Target, a bacterial inositol-phosphate phosphatase: MEESLLCTGFTHENEWMVEENLRHFQNFIRKARAVRRDGSAALDLCYVACRRYDGFWELGLHPWDTAAGYLILKEAGGRVTDFSGNEFKIQFEEILASNGIIHEEMMQVLLSSREIHA

Starting binder, a 92-residue minibinder: HHFFSFSGSSDSLRFFNIAARQAAFALSILLRDGVITKDDLKDRFIRLVNRLAEEGFGDPGSVDPDEGYREFRDYLDSNEDPDDFLDLFRRR

Predicted starting complex, target first:
Amino acid sequence: MEESLLCTGFTHENEWMVEENLRHFQNFIRKARAVRRDGSAALDLCYVACRRYDGFWELGLHPWDTAAGYLILKEAGGRVTDFSGNEFKIQFEEILASNGIIHEEMMQVLLSSREIHA
Amino acid sequence: HHFFSFSGSSDSLRFFNIAARQAAFALSILLRDGVITKDDLKDRFIRLVNRLAEEGFGDPGSVDPDEGYREFRDYLDSNEDPDDFLDLFRRR
């Protein structure tokens, strides 16, 4: 993951999602070569599909934000899950996408900084 | 411009129009980067639009995929300002 280019974004509808993703962002910046924020999940997912990015994660996206990019990445052979590794469904609030190589490493980072609700 | 409008009357139609614009944007990126060709573009667009309808984004009879593709192609051929188009998709 040290040489990986990752991307994410922030949805401002829920402050707890922003706070959680800031923790993820802090952990990924220390481990990856770079983390980008392009402002478009569709752009980010396409760049993972064509291997310009290695991975993408985000919280709180709506189905219309991810549906096209998700379908394109799956067709390109990419891996798309929630943060726990379950196969992604467009109603999920968590999305983790990669070309498969770093998917498990990204999951470990996300689970380590995930907010635990008691 | 109708296909890329937010003027739908129902939430499912509005969500479909937003998702379809994201699909057009995604395909334009893949085309620009050489991942797909213009020969692939129509079939991929229609397939994405049909898949979006299967996922519950709007009524099957409310969207004409061939008309949507023609509007998408007209947009690509017009050389419109890419900043205007990108702003439609930079929603977070």

The target site combines a largely nonpolar helical surface (Ala42, Leu43, Cys46, Cys50, Trp64, Ala68, Leu71, Ile72, Ala76) with charged residues such as Glu58 and Glu75. The binder meets it mainly through its first two helices, the loop after helix 2 and its C-terminal tail. All structures and binding outcomes here are computed, not measured. Each mutant is built on the incumbent, the best design so far, and compared with it.

Is the binder predicted to bind better with D33E?

Result: Yes, better. Both aspartate and glutamate at this helix 1 position form a salt bridge with the target's Arg52. The extra methylene may let the carboxylate reach its partner more comfortably. This mutant becomes the incumbent.

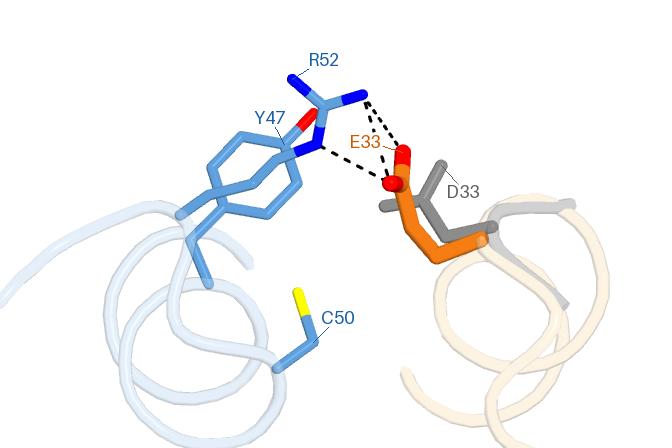
D33E beside the target's Tyr47, Cys50 and Arg52, with the old side chain gray, the new one orange and target residues blue. These views use one predicted model apiece and draw its polar contacts as dashes; only those that persist from model to model count as bonds in the text.

Would F4S be expected to raise or lower binding?

Result: Lower it, most likely. Neither phenylalanine nor serine in this loop near the binder's N-terminus keeps hold of the target, so contacts do not explain the loss. Phe4 stays.

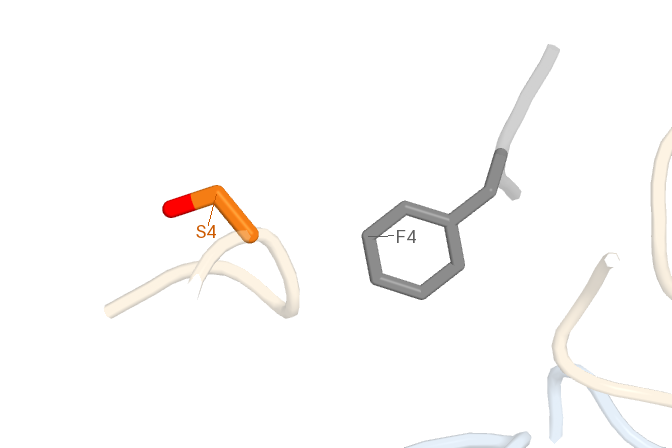
F4S, with the old binder overlaid on the new pose and no target residue near enough to draw.

In the model, is complex formation favoured or disfavoured by L30F?

Result: Disfavoured. Leu30, in helix 1, rests against the target's Ile72. Phenylalanine also reaches its Cys46 and Ala49, while the binder's Gln22 gains contacts with the target's Trp64 and Asp65. More contact need not mean a better fit, and the rigid ring may be too bulky here. Leu30 is kept.

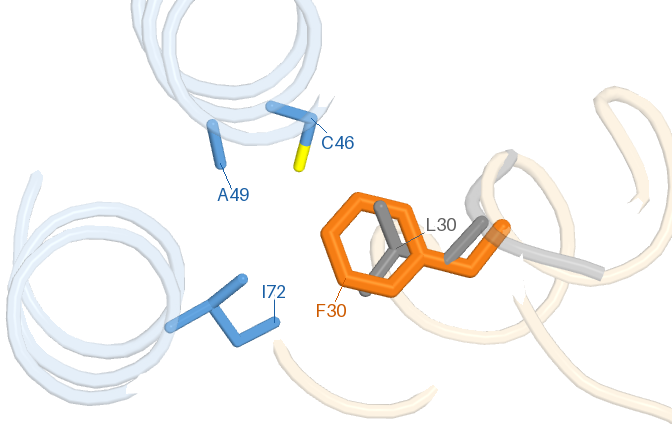
L30F with the target's Cys46, Ala49 and Ile72.

Does F4Y improve predicted binding?

Result: No, it worsens it. Tyrosine preserves the ring and, like phenylalanine, makes no lasting target contact. Since serine also fares poorly, a hydroxyl may be unwelcome in this part of the binder's own structure. The incumbent stands.

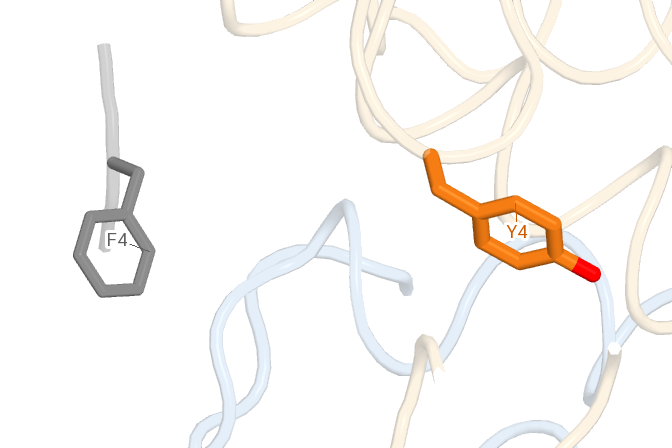
F4Y, with the old binder overlaid and no target residue within drawing range.

Should R91H be expected to raise or lower binding?

Result: Neither; binding likely stays about the same. In the incumbent's tail, Arg91 forms a salt bridge with the target's Glu58 and a backbone hydrogen bond with its Gly39. Histidine only grazes the target's Asp38 and Gly39. These links seem dispensable at position 91, but the replacement brings no gain and is dropped.

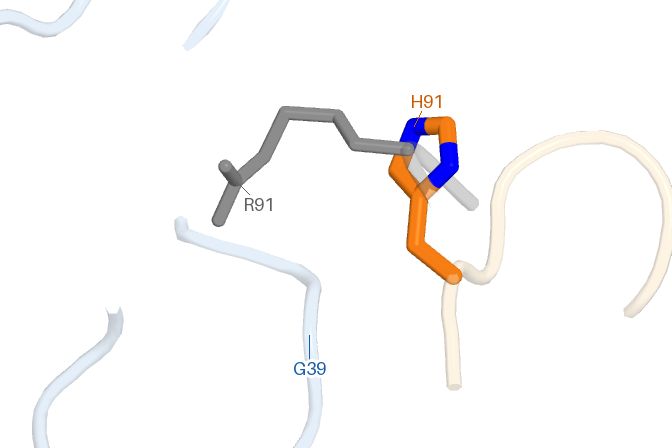
R91H near the target's Gly39, with the old binder overlaid.

Is complex formation computed to be favoured or disfavoured by F4M?

Result: Neither; it is essentially unaffected. Methionine also has no persistent contact with the target. Its tolerance, unlike serine's or tyrosine's, suggests that this loop position prefers a nonpolar side chain. Phe4 remains.

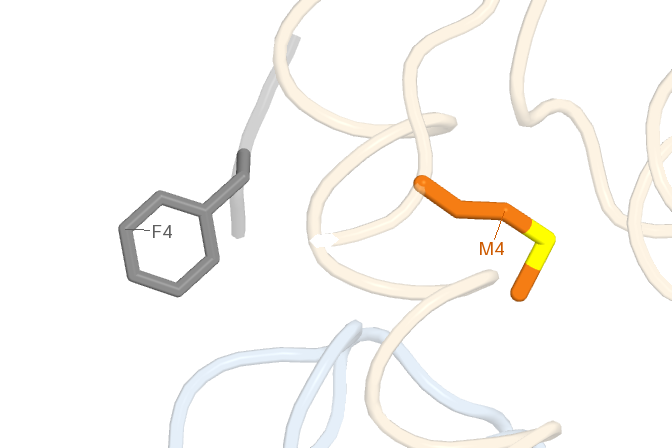
F4M, with the old binder overlaid and no target residue close by.

Is the binder modelled to bind better with A26G?

Result: Yes, better. Alanine and glycine at this helix 1 position both just brush the target's Cys46 and Ile72, but the binder repositions. Its Leu27, Ile29 and Leu30 gain the target's Ile72, Cys50 and Ala49, respectively, while its Ile18, Phe25 and Ile29 lose the target's Trp64, Ala42 and Leu43. Glycine usually destabilises helices, yet removing the methyl may let this one seat more snugly. A26G is carried forward.

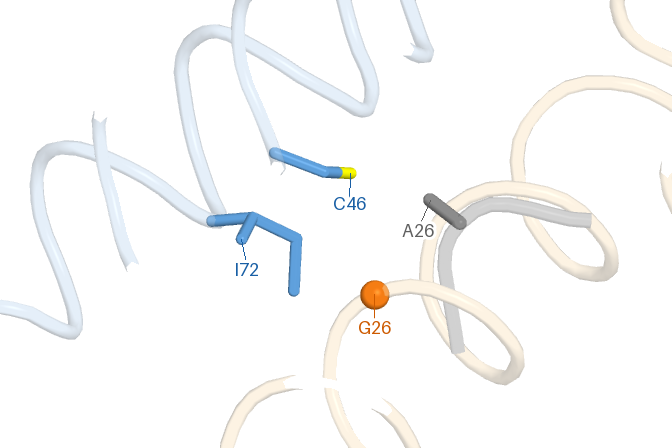
A26G facing the target's Cys46 and Ile72.

Would L13E/F15H/I18T be expected to raise or lower binding?

Result: Raise it, most likely. All three replacements make helix 1 more polar. Histidine lies against the target's Trp64 as phenylalanine did, and positions 13 and 18 have no regular target contact before or after. Shedding exposed hydrophobic surface may help, but no single replacement can be credited. All three join the incumbent.

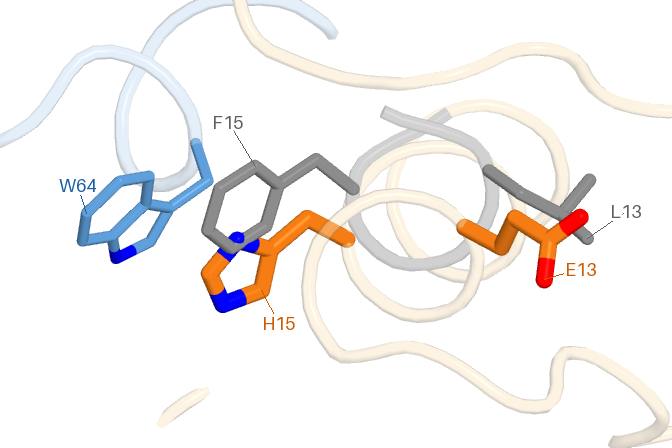
F15H and L13E, with the target's Trp64.

Does the model favour or disfavour complex formation with L48D?

Result: It strongly disfavours it. Leu48, in helix 2, makes a hydrophobic contact with the target's Leu71. Aspartate still touches that leucine but brings a negative charge near the target's Glu75, and the binder's Glu55 loses the target's Ile90. Repulsion and a carboxylate against a greasy surface probably both hurt. Leu48 stays.

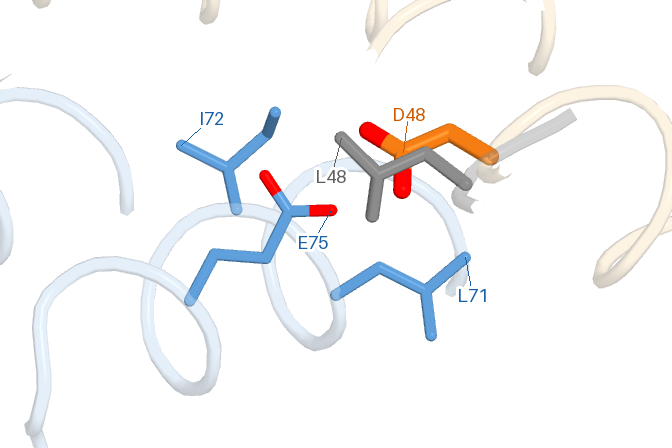
L48D with the target's Leu71, Ile72 and Glu75.

Is binding predicted to improve with R44L?

Result: No, it is far worse. Arg44, in helix 2, lies along the target's Glu75 and forms a salt bridge with it; leucine hardly reaches it. Despite some gains elsewhere, the binder's Leu30 and Val35 also lose the target's Ala76. The charge pair probably anchors this edge of the interface, and Arg44 is retained.

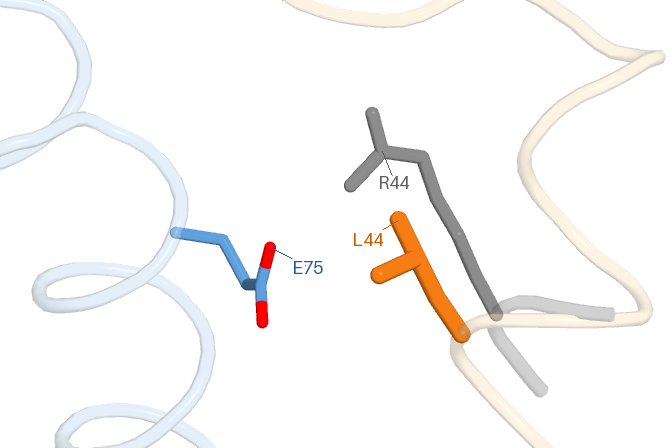
R44L beside the target's Glu75, with the old binder overlaid.

Is F25M expected to raise or lower binding?

Result: Lower it sharply, most likely. Phe25, in helix 1, leans on the target's Leu43, and methionine adds its Ala42. Other contacts form too, but the binder's Leu27 loses the target's Ile72, and its Leu30 and Val35 lose the target's Ala76. The flexible chain may position the helix less well than the ring. Phe25 stays.

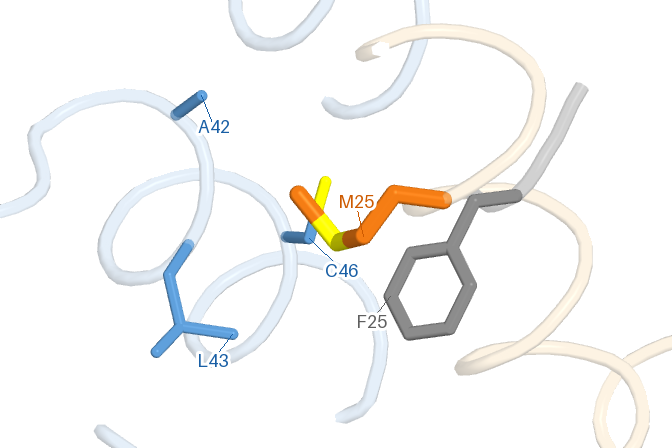
F25M with the target's Ala42, Leu43 and Cys46.

In the prediction, is complex formation favoured or disfavoured by L27M?

Result: Favoured. At this helix 1 position, leucine touches the target's Ile72, whereas methionine lies against its Glu75, plausibly along the nonpolar stem. The binder's Val35 gains the target's Cys50, although the binder's Arg47 gives up a salt bridge with Glu75. The longer, unbranched chain may suit this spot better. This mutant is the new incumbent.

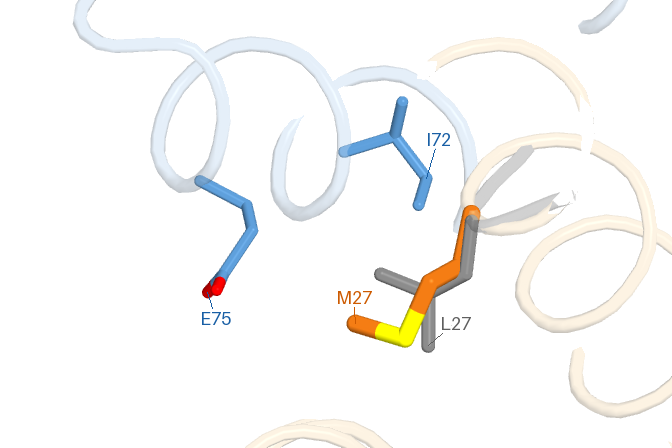
L27M with the target's Ile72 and Glu75.

Does the model predict better binding with Q22N?

Result: No, far worse. Gln22, in helix 1, only skims the target. The shorter asparagine presses on the target's Ala42 and hydrogen-bonds to its Trp64 backbone. Nearby binder residues gain the target's Trp64 and Leu43, but the binder's Met27, Ile29 and Leu30 lose the target's Glu75, Cys50 and Ala49, respectively. The helix seems to trade away its more valuable grip, so Gln22 is kept.

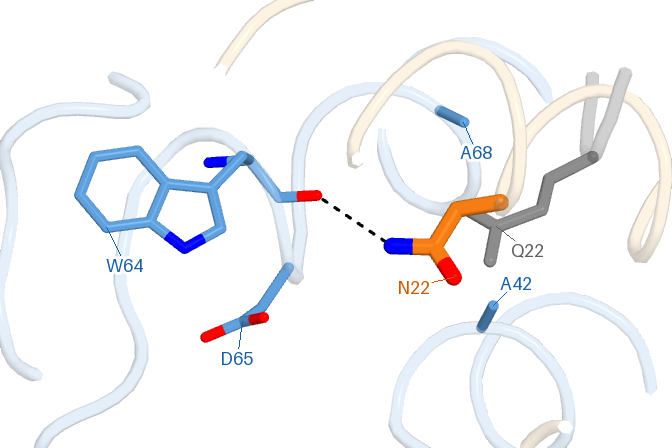
Q22N among the target's Ala42, Trp64, Asp65 and Ala68.

Would A19T be expected to raise or lower binding?

Result: Lower it, most likely. Ala19, in helix 1, lightly touches the target's Ala68. Threonine sits against both its Ala67 and Ala68, while the binder's Met27 loses the target's Glu75. The branched side chain may nudge the helix out of place. Ala19 remains.

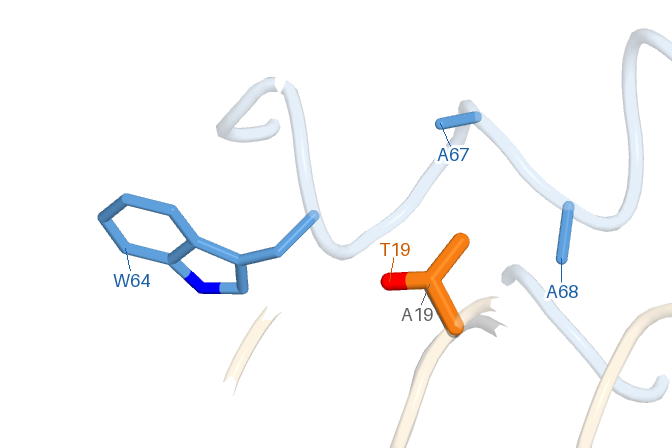
A19T with the target's Trp64, Ala67 and Ala68.

Is modelled complex formation favoured or disfavoured by G68A?

Result: Neither; it is about unchanged. The binder's position 68 is in helix 3, with no consistent target contact as either residue. Alanine generally suits helices, but no benefit shows here and the replacement is not adopted.

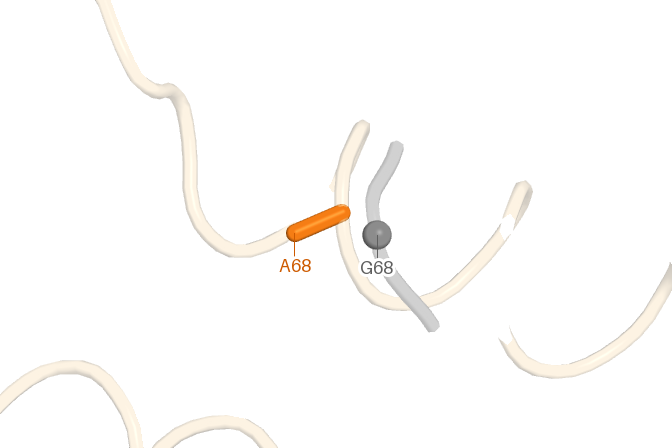
G68A, with no target residue near enough to show.

Is the binder predicted to bind better with V35A?

Result: No, worse. From the loop after helix 1, Val35 covers the target's Cys50 and Ala76; alanine merely brushes Cys50. As with Q22N, the binder's Met27, Ile29 and Leu30 lose contacts while earlier helix 1 residues gain some. Valine's bulk probably secures this end, and it stays.

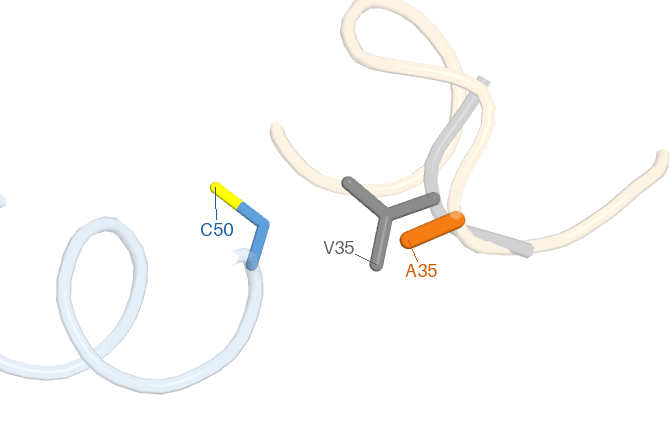
V35A near the target's Cys50, with the old binder overlaid.

Should A19T/I29V/R90L be expected to raise or lower binding?

Result: Lower it greatly, most likely. In helix 1, Thr19 presses on the target's Ala68, and Val29 keeps isoleucine's contact with its Cys50. In the tail, leucine loses Arg90's faint touch on the target's Gly39 and Ser40. The binder's Met27 moves from the target's Glu75 to Ile72 and its Arg47 regains Glu75, while its Arg32 nears the like-charged target Arg52. A19T is unfavourable alone, but the larger loss cannot be apportioned. None is kept.

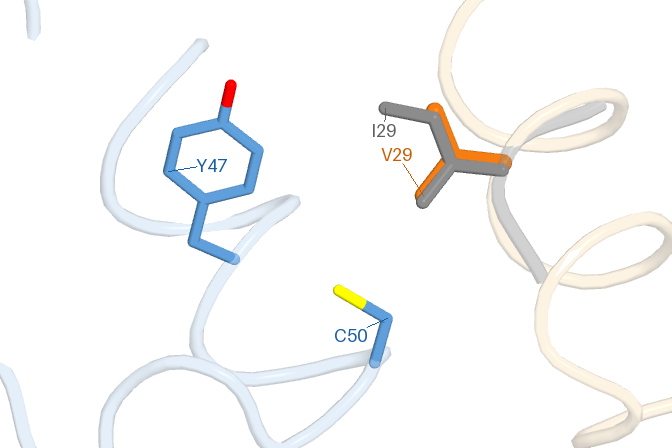
I29V with the target's Tyr47 and Cys50.

Does the prediction favour or disfavour complex formation with G26D?

Result: It heavily disfavours it. Where Gly26 scarcely meets the target, aspartate pushes against the target's Ala42, Cys46 and Ile72. The binder shifts toward contacts with the target's Trp64 and Ala42, and its Met27, Ile29 and Leu30 again lose partners. Since glycine also outperforms alanine, this nonpolar spot probably has little room for any side chain, especially a charged one. Gly26 stays.

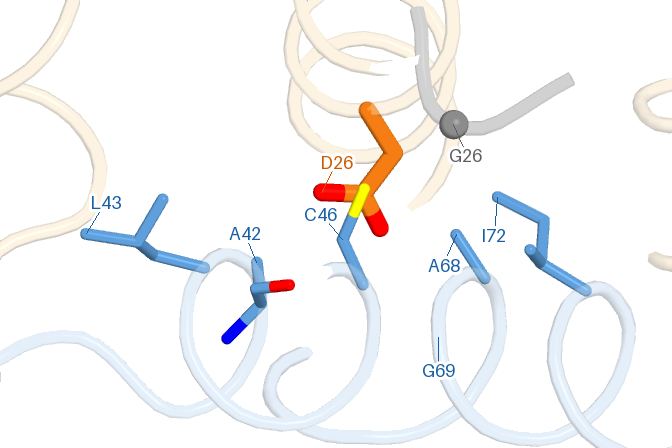
G26D among the target's Ala42, Leu43, Cys46, Ala68, Gly69 and Ile72.

Does R90S give better predicted binding?

Result: No, about the same. Arg90 only grazes the target's Gly39 and Ser40, and serine has no sustained contact, so the tail appears to lose little. The incumbent is unchanged.

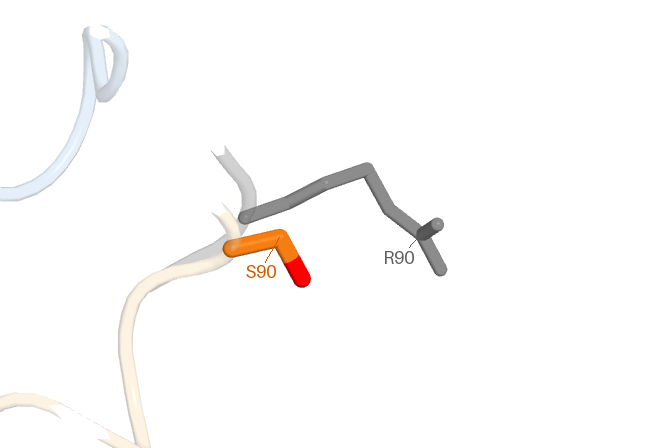
R90S, with no target residue close enough to draw.

The best design overall carries L13E/F15H/I18T/A26G/L27M/D33E. It is predicted to bind far better than the start, with a confidently modelled interface.

Final sequence: HHFFSFSGSSDSERHFNTAARQAAFGMSILLREGVITKDDLKDRFIRLVNRLAEEGFGDPGSVDPDEGYREFRDYLDSNEDPDDFLDLFRRR

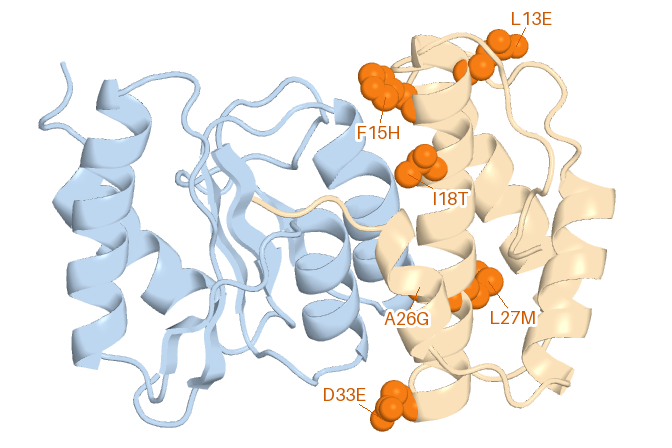
The final complex, with the target pale blue, the binder pale orange and side chains that differ from the start as orange spheres.

For this target, the predictions favour a close nonpolar fit around its Ala49, Cys50, Ile72 and Ala76, supplied by the binder's Ile29, Leu30 and Val35, with glycine at 26 and phenylalanine at 25. The target's Glu75 is best met by arginine at binder position 44 and methionine at 27, and its Leu71 by a hydrophobic residue at 48. Glutamate is preferred to aspartate at binder position 33, and histidine serves at 15 against the target's Trp64. The binder's Phe57 also covers the target's Pro63, Trp64, Ala67 and Ile90, and its Arg92 pairs with the target's Glu58, though neither is varied here.

The predictions argue against aspartate at binder positions 26 or 48, extra bulk at 19 or 30, shorter side chains at 22 or 35, and hydroxyls at 4. They also warn against gaining contacts near the target's Ala42 and Trp64 at the expense of those around its Cys50, Glu75 and Ala76.